Editing a minibinder against a bacterial toxin

The target is a bacterial toxin, or possibly one domain of it. Its binding site combines strands, helices and loops, with hydrophobic side chains lying among charged ones.

Target sequence: MTSGQKGKRARTRPMRELRVSGPADRDIVSIAEYTTREFGERQARKCRDDFQACFRSLLDNPHLGRSAEELAPGLRRIRQQAHVVFYLPSDDAVLIVRVLHASMDFERRF

The starting design is a 64-residue minibinder with three helices: MKLTKEQRELANEIGELLELIAGPTIDEAELFEILARAVKNATPEQVRKRRKTVERLIREAEEQ

Predicted starting complex, target first:
């Protein structure tokens, strides 16, 4: 049995790194501040944890969101509760471009 | 990075649309560089097509 030759790839998942742009980082901070004011610190921590889980899912499957190719090559978007995350996947990274507050009519507008 | 005028305008317009949807950012230069990198390989025809789409969406967002 030569199982050792197959085992070299069992742990190696894509080595994509998560990158958060300055604009996206500010979006996330603003969301956290708003959420704290409106709903308290515990809800703000949950919201932040939910974003991190979303971003980790994008590292595992960069195509999890929807295509936004009509705007730019490779641009994608994913709905995360009351927000839309715009991101650019590449072979070595997922770049979070902006995190936007979704309006009630966002989908109808675009 | 080498961009055509049309690619530069497209990147600017995408940035404007994103700000209309969710509000401005003070890191406009970084947003531009990200979007410019995304469009730098677009052909002139692809740029024209995307500009028409983005400009329409900007007008629709402004009419709301």
């Amino acid at each position: 049995m030569t199982s050792g030759q197959k085992g070299k790839r069992a742990r190696t998942r894509p080595m994509r790194e998560l990158r958060v742009s300055g604009p996206a980082d500010r979006d996330i901070v603003s969301i956290a501040e708003y959420t704290t004011r409106e709903f308290g610190e515990r809800q703000a921590r949950k919201c932040r944890d939910d974003f991190q889980a979303c971003f980790r899912s994008l590292l595992d499957n960069p195509h999890l969101g929807r295509s936004a190719e009509e705007l730019a090559p490779g641009l994608r978007r994913i709905r995360q509760q009351a927000h839309v995350v715009f991101y650019l996947p590449s072979d070595d990274a997922v770049l979070i471009v902006r995190v936007l507050h979704a309006s009630m009519d966002f989908e109808r507008r675009f | 990075m080498k961009l055509t005028k049309e690619q530069r305008e497209l990147a600017n317009e995408i940035g404007e649309l994103l700000e209309l949807i969710a509000g401005p950012t003070i890191d406009e230069a970084e947003l531009f560089e990200i979007l410019a990198r995304a469009v730098k390989n677009a052909t002139p025809e692809q740029v024209r097509k995307r500009r028409k789409t983005v400009e329409r969406l900007i007008r629709e967002a402004e009419e709301q």

The binder's first helix rests on target F86, L100, F106 and F110. The following loop and second helix meet target P23, R26 and strand residues including V97 and R98, while the third helix runs along the target's E69–P73 loop. Every structure and binding outcome here comes from computation rather than measurement. Each candidate edits the current lead, meaning the best binder design so far.

1. What happens to binding when the binder carries T25Q/R50M? Prediction: It probably deteriorates sharply. Binder T25 lies against target P23 and R98, while binder R50 forms a salt bridge and a backbone hydrogen bond with target E69. The edited binder has no reliable placement. Methionine cannot replace arginine's polar bonds, but either edit could be responsible.

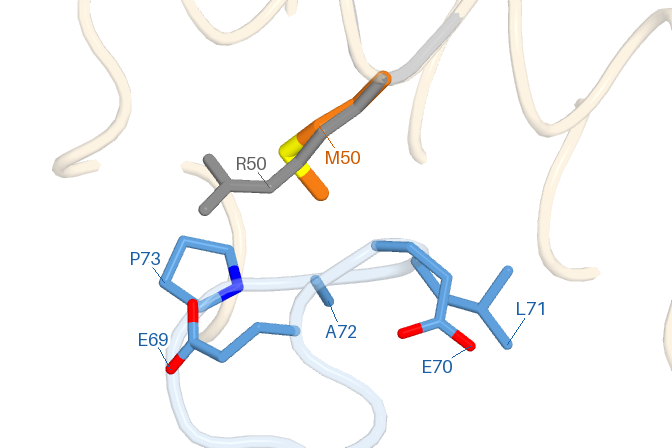
R50M is overlaid on the earlier pose beside target E69–P73, with the old side chain gray, the new one orange and target residues blue. Only one of the repeated predictions is pictured each time, with dashes for its possible hydrogen bonds; some don't hold up in repeat predictions, and the text doesn't count them.

2. Should we expect L17G to leave binding intact, or change it? Prediction: Change it, much for the worse. In the binder's first helix, L17 touches target F110; with glycine, the docking becomes uncertain. Removing the side chain probably costs both hydrophobic contact and helix stability.

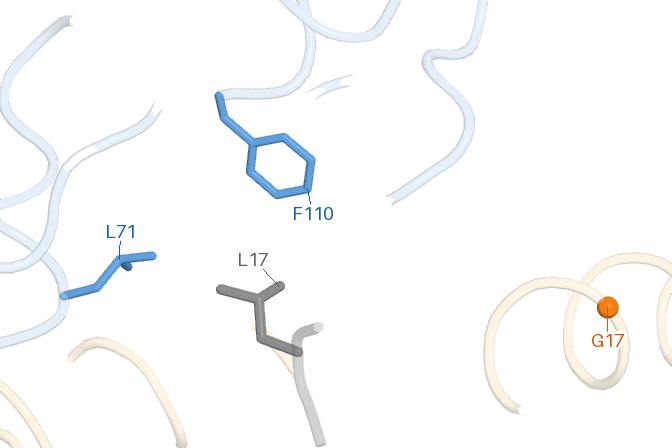
L17G is overlaid on the earlier pose near target L71 and F110.

3. Would Q46E help or hurt the interaction? Prediction: Help, and greatly. Neither glutamine nor glutamate at this third-helix position keeps a steady contact with the target, so the contacts do not explain the gain. Q46E is carried forward in the current lead.

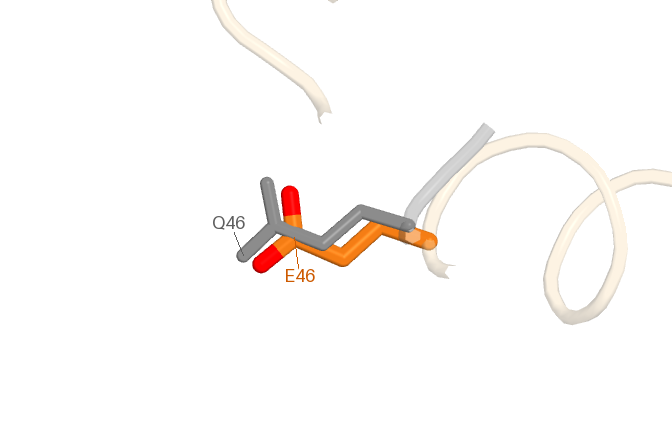
Q46E is shown with no target residue close enough to draw.

4. Does L31F give the target a stronger partner than the current lead? Prediction: No, a much weaker one. L31, in the binder's second helix, sits against target R98, and the phenylalanine version cannot be placed with confidence. A rigid ring may be too bulky here.

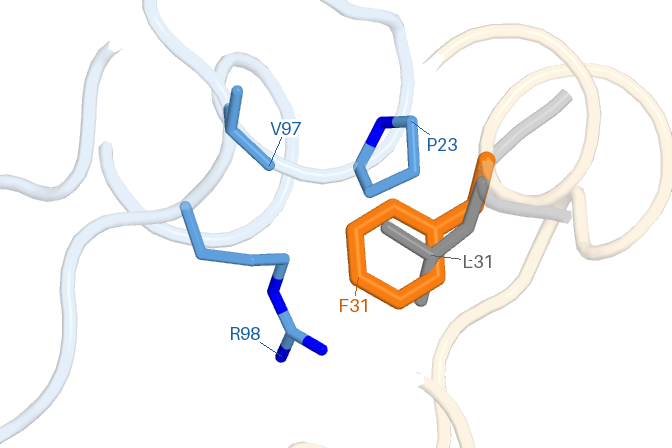
L31F is shown with target P23, V97 and R98.

5. What happens to binding with G23E? Prediction: It probably falls steeply. The backbone of binder G23 hydrogen-bonds to target R98, and no dependable complex emerges after the edit. Glycine allows backbone angles that other residues resist, which this loop may need.

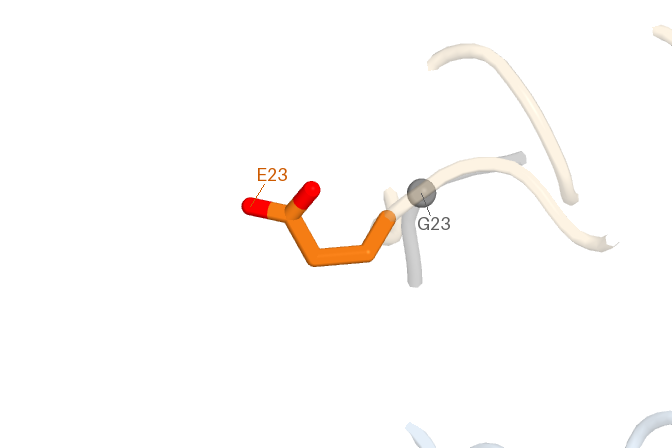
G23E is shown without target residues, as none is close enough.

6. Should we expect R50F/L57Y to preserve binding, or change it? Prediction: Change it, greatly for the worse. In the binder's third helix, F50 still covers target E70–P73 but loses arginine's salt bridge and hydrogen bond to target E69. Binder Y57 keeps target F110 and adds L71. The lost polar bonds are a plausible cause, although the edits are not separated.

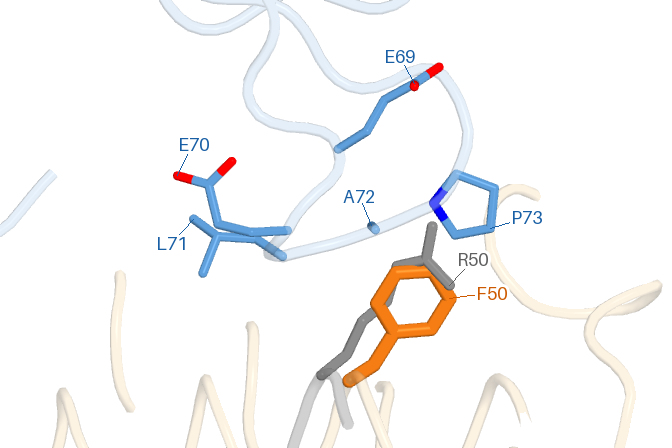
R50F is shown beside the target's E69–P73 loop.

7. Would E30I help or hurt? Prediction: Hurt, badly. E30, in the binder's second helix, touches target S21 and P23 and hydrogen-bonds to the backbone of target G22. The isoleucine version has no trustworthy pose, perhaps because its side chain cannot make that bond.

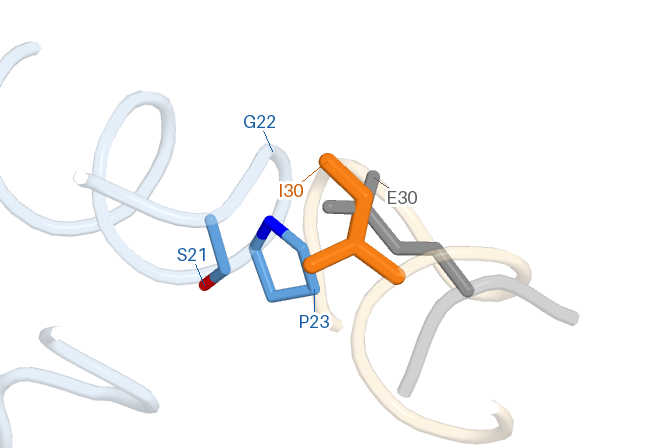
E30I is overlaid on the earlier pose beside target S21, G22 and P23.

8. Does L31R make a stronger partner than the current lead? Prediction: No, a far weaker one. The edit puts a positive charge where the binder's leucine meets target R98, and the placement becomes unreliable. Repulsion may contribute, but the similar result with phenylalanine suggests that leucine's size and shape matter too.

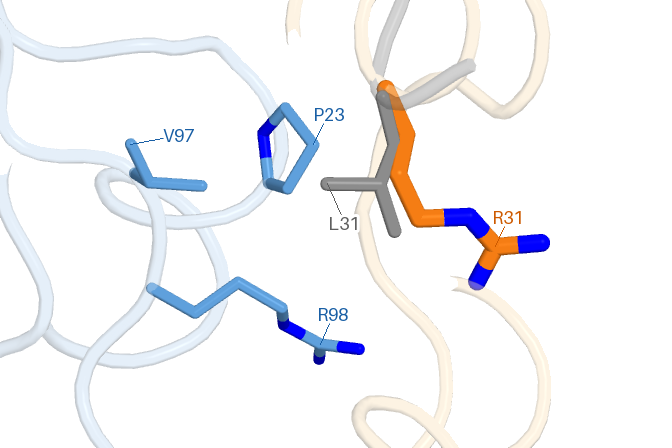
L31R is overlaid on the earlier pose near target P23, V97 and R98.

9. What happens to binding when the binder carries L17R? Prediction: It probably deteriorates severely. Binder L17 only grazes target L71 and F110 in the current lead, yet arginine leaves the docking unresolved. Together with the glycine result, this suggests that a hydrophobic side chain here supports the interface or the binder's own fold.

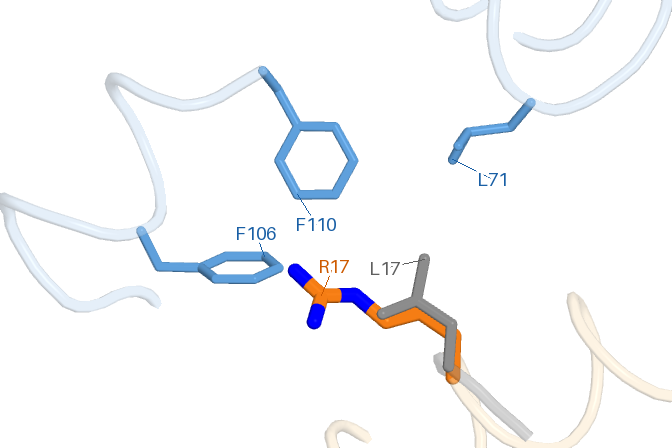
L17R is overlaid on the earlier pose near target L71, F106 and F110.

10. Should D27G/L31D leave binding intact, or change it? Prediction: Change it, much for the worse. Binder loop residue D27 touches target G22 and P23 and forms a salt bridge with target R26, while binder L31 leans on target R98. No convincing complex remains. Removing the loop's charge and replacing leucine with a short acid could each be costly.

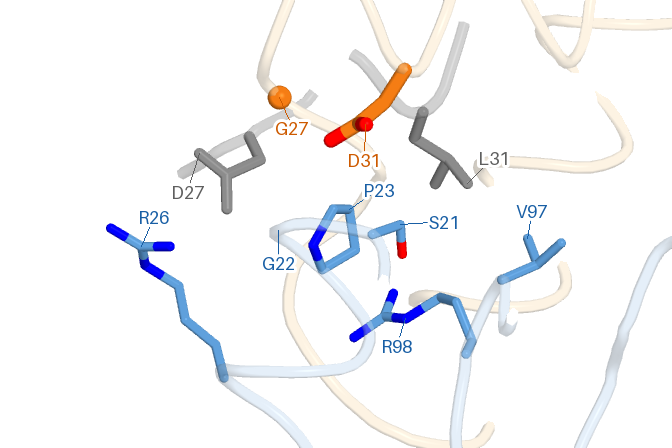
D27G/L31D is overlaid on the earlier pose near target P23, R26, V97 and R98.

11. Would T25F help or hurt the interaction? Prediction: Hurt, by a wide margin. Binder T25 rests against target P23, and with phenylalanine the binder's position is uncertain. The loop may have room for a small polar residue but not a large ring.

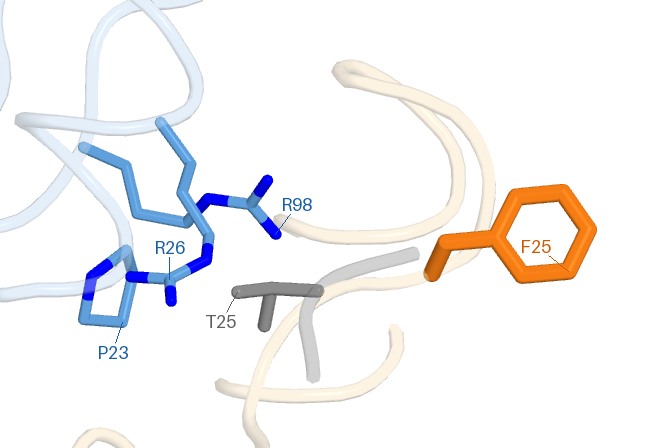
T25F is overlaid on the earlier pose near target P23, R26 and R98.

12. Does L18F/L20A give the target a stronger partner? Prediction: Yes, a stronger one. In the binder's first helix, F18 keeps leucine's contacts with target F86 and R98 and also reaches L100. Binder position 20 has no steady target contact before or after. Elsewhere, binder A22 loses target L100, and binder G23 loses its hydrogen bond to target R98. The ring may fill this largely hydrophobic patch better, though neither edit is tested alone. Both join the current lead.

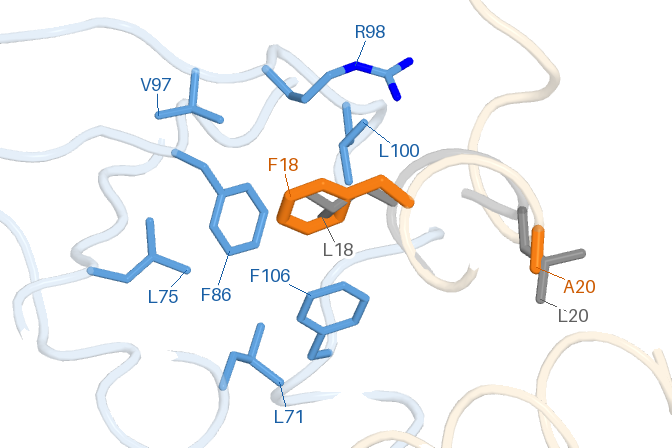
L18F/L20A is shown with target residues including F86, R98 and L100.

13. What happens to binding with V54Y? Prediction: It probably drops sharply. V54, in the binder's third helix, nestles against target L71, and the tyrosine version has no dependable placement. The much larger side chain may crowd the target loop.

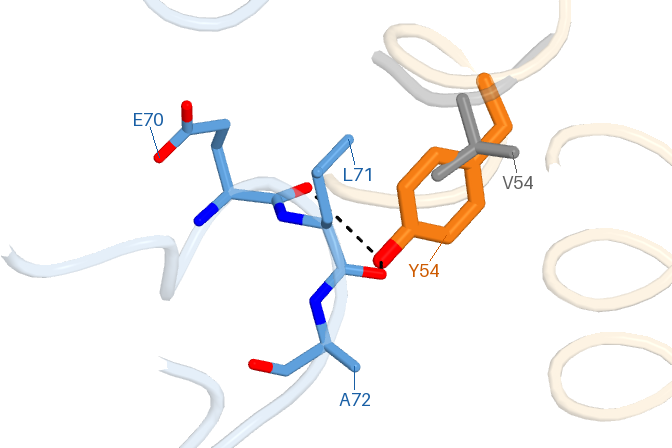
V54Y is shown beside target E70, L71 and A72.

14. Should we expect E30I, now made on the updated lead, to leave binding intact or change it? Prediction: Change it, again much for the worse. This time a pose is available: binder I30 touches target P23 but loses glutamate's contact with target S21 and its hydrogen bond to G22. Binder D27 regains its salt bridge with target R26, apparently without making up the loss.

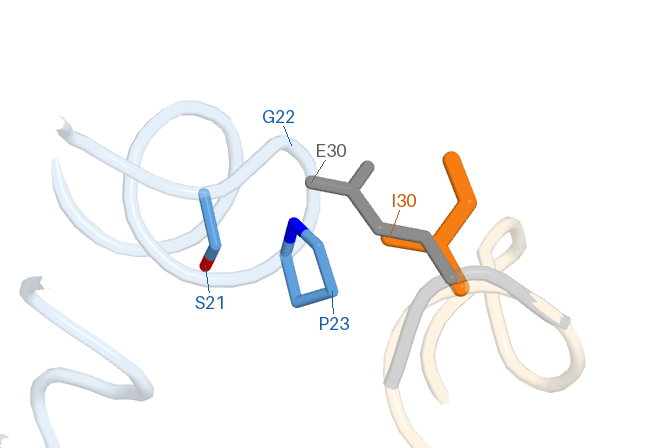
E30I is shown beside target S21, G22 and P23.

15. Would E30F help or hurt? Prediction: Hurt, heavily. Phenylalanine also cannot reproduce the binder glutamate's hydrogen bond to target G22, and no reliable complex forms in the model. Both hydrophobic replacements point to a need for a polar partner at this stretch of target backbone.

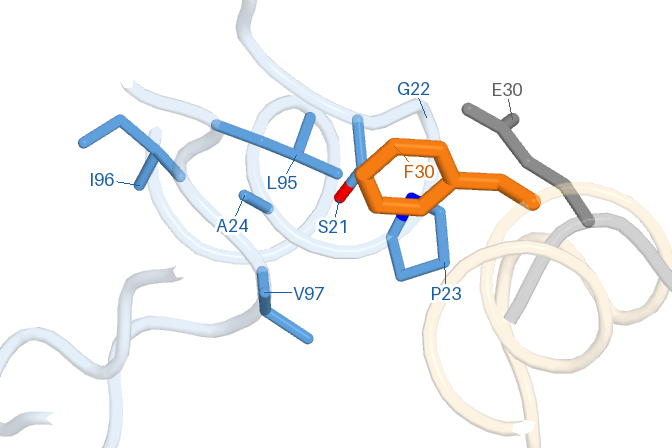
E30F is overlaid on the earlier pose near target S21–A24 and L95–V97.

16. Does A42L make a stronger partner than the current lead? Prediction: Yes, a stronger one. Alanine in this binder loop only brushes target P73, whereas leucine settles against it, plausibly burying more hydrophobic surface. Binder A22 also regains target L100, and binder R56 gains a hydrogen bond to the backbone of target R109. Binder A38 and R50 lose contact with target L88 and A72, respectively. A42L is carried forward.

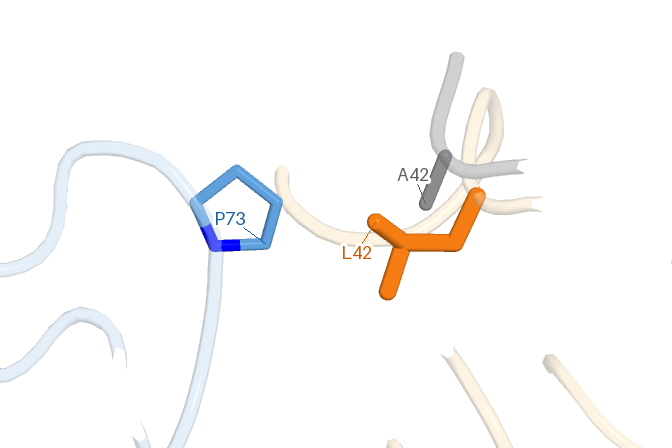
A42L is shown beside target P73.

17. What happens to binding when the binder carries F18W/V39Q? Prediction: It probably deteriorates greatly. Binder F18 fits against target F86, R98 and L100, and V39, in the binder's second helix, touches target A72. With both edited, the docking is uncertain. Tryptophan may be too large, glutamine too polar, or both.

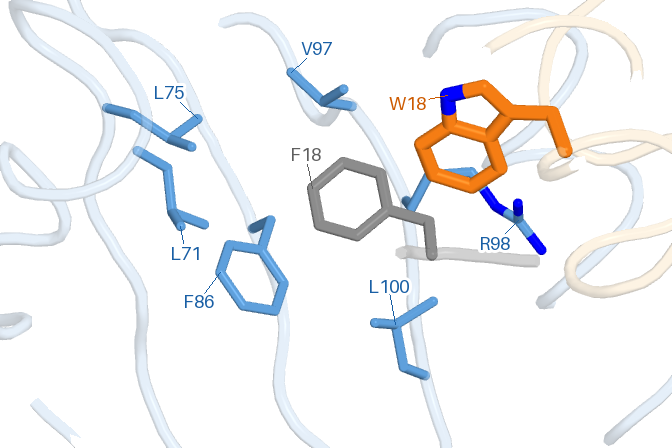
F18W is overlaid on the earlier pose near target residues including F86, R98 and L100.

18. Should we expect R56D to leave binding intact, or change it? Prediction: Leave it about intact. In the binder's third helix, aspartate gives up arginine's hydrogen bond to the backbone of target R109 and only skims that residue. Binder T53 gains contact with target E70, while binder V54 loses target L71. The bond seems dispensable, or its loss is offset. The current lead stays, keeping R56.

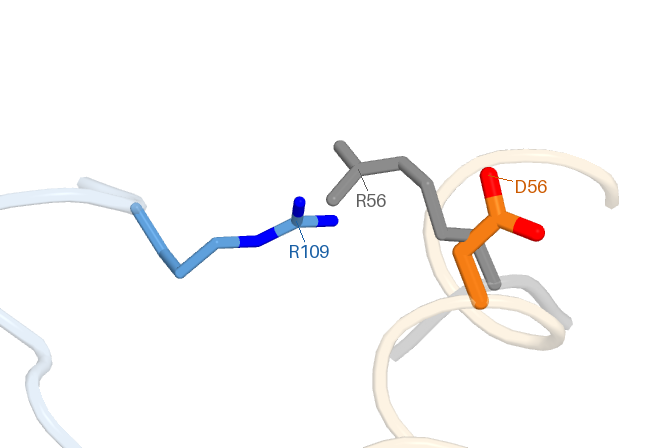
R56D is shown beside target R109.

The best design overall carries L18F/L20A/A42L/Q46E. It has a confidently modelled interface and is predicted to bind far better than the starting design.

Final sequence: MKLTKEQRELANEIGELFEAIAGPTIDEAELFEILARAVKNLTPEEVRKRRKTVERLIREAEEQ

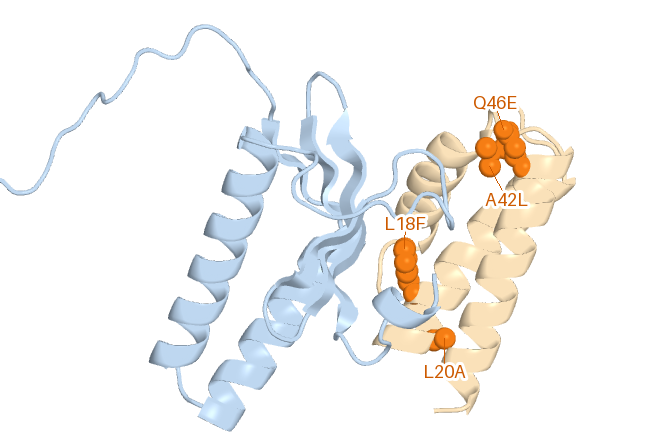
The final complex shows the target in pale blue and the binder in pale orange, with side chains that differ from the start as orange spheres.

What does this target want from a binder? The predictions favor hydrophobic side chains of well-matched size: binder L17 and V54 at target L71, binder L31 at target R98, and binder L42 at target P73. They also favor binder F18, tested together with A20, over target F86, R98 and L100. Binder I21 and I34 extend this hydrophobic surface, though no candidate edits them.

Around that surface, the predictions favor keeping binder E30 for its hydrogen bond to the backbone of target G22. Binder R50 also looks worth keeping for its bonds to target E69, although that evidence comes only from paired edits. Glutamate is favored at binder position 46 despite having no steady target contact.

The predictions argue against hydrophobic replacements for those polar anchors, against charge at binder positions 17 and 31, and against aromatic rings at binder positions 25, 31 and 54. They favor keeping glycine in the binder's loop at position 23, and keeping it out of the helix at position 17.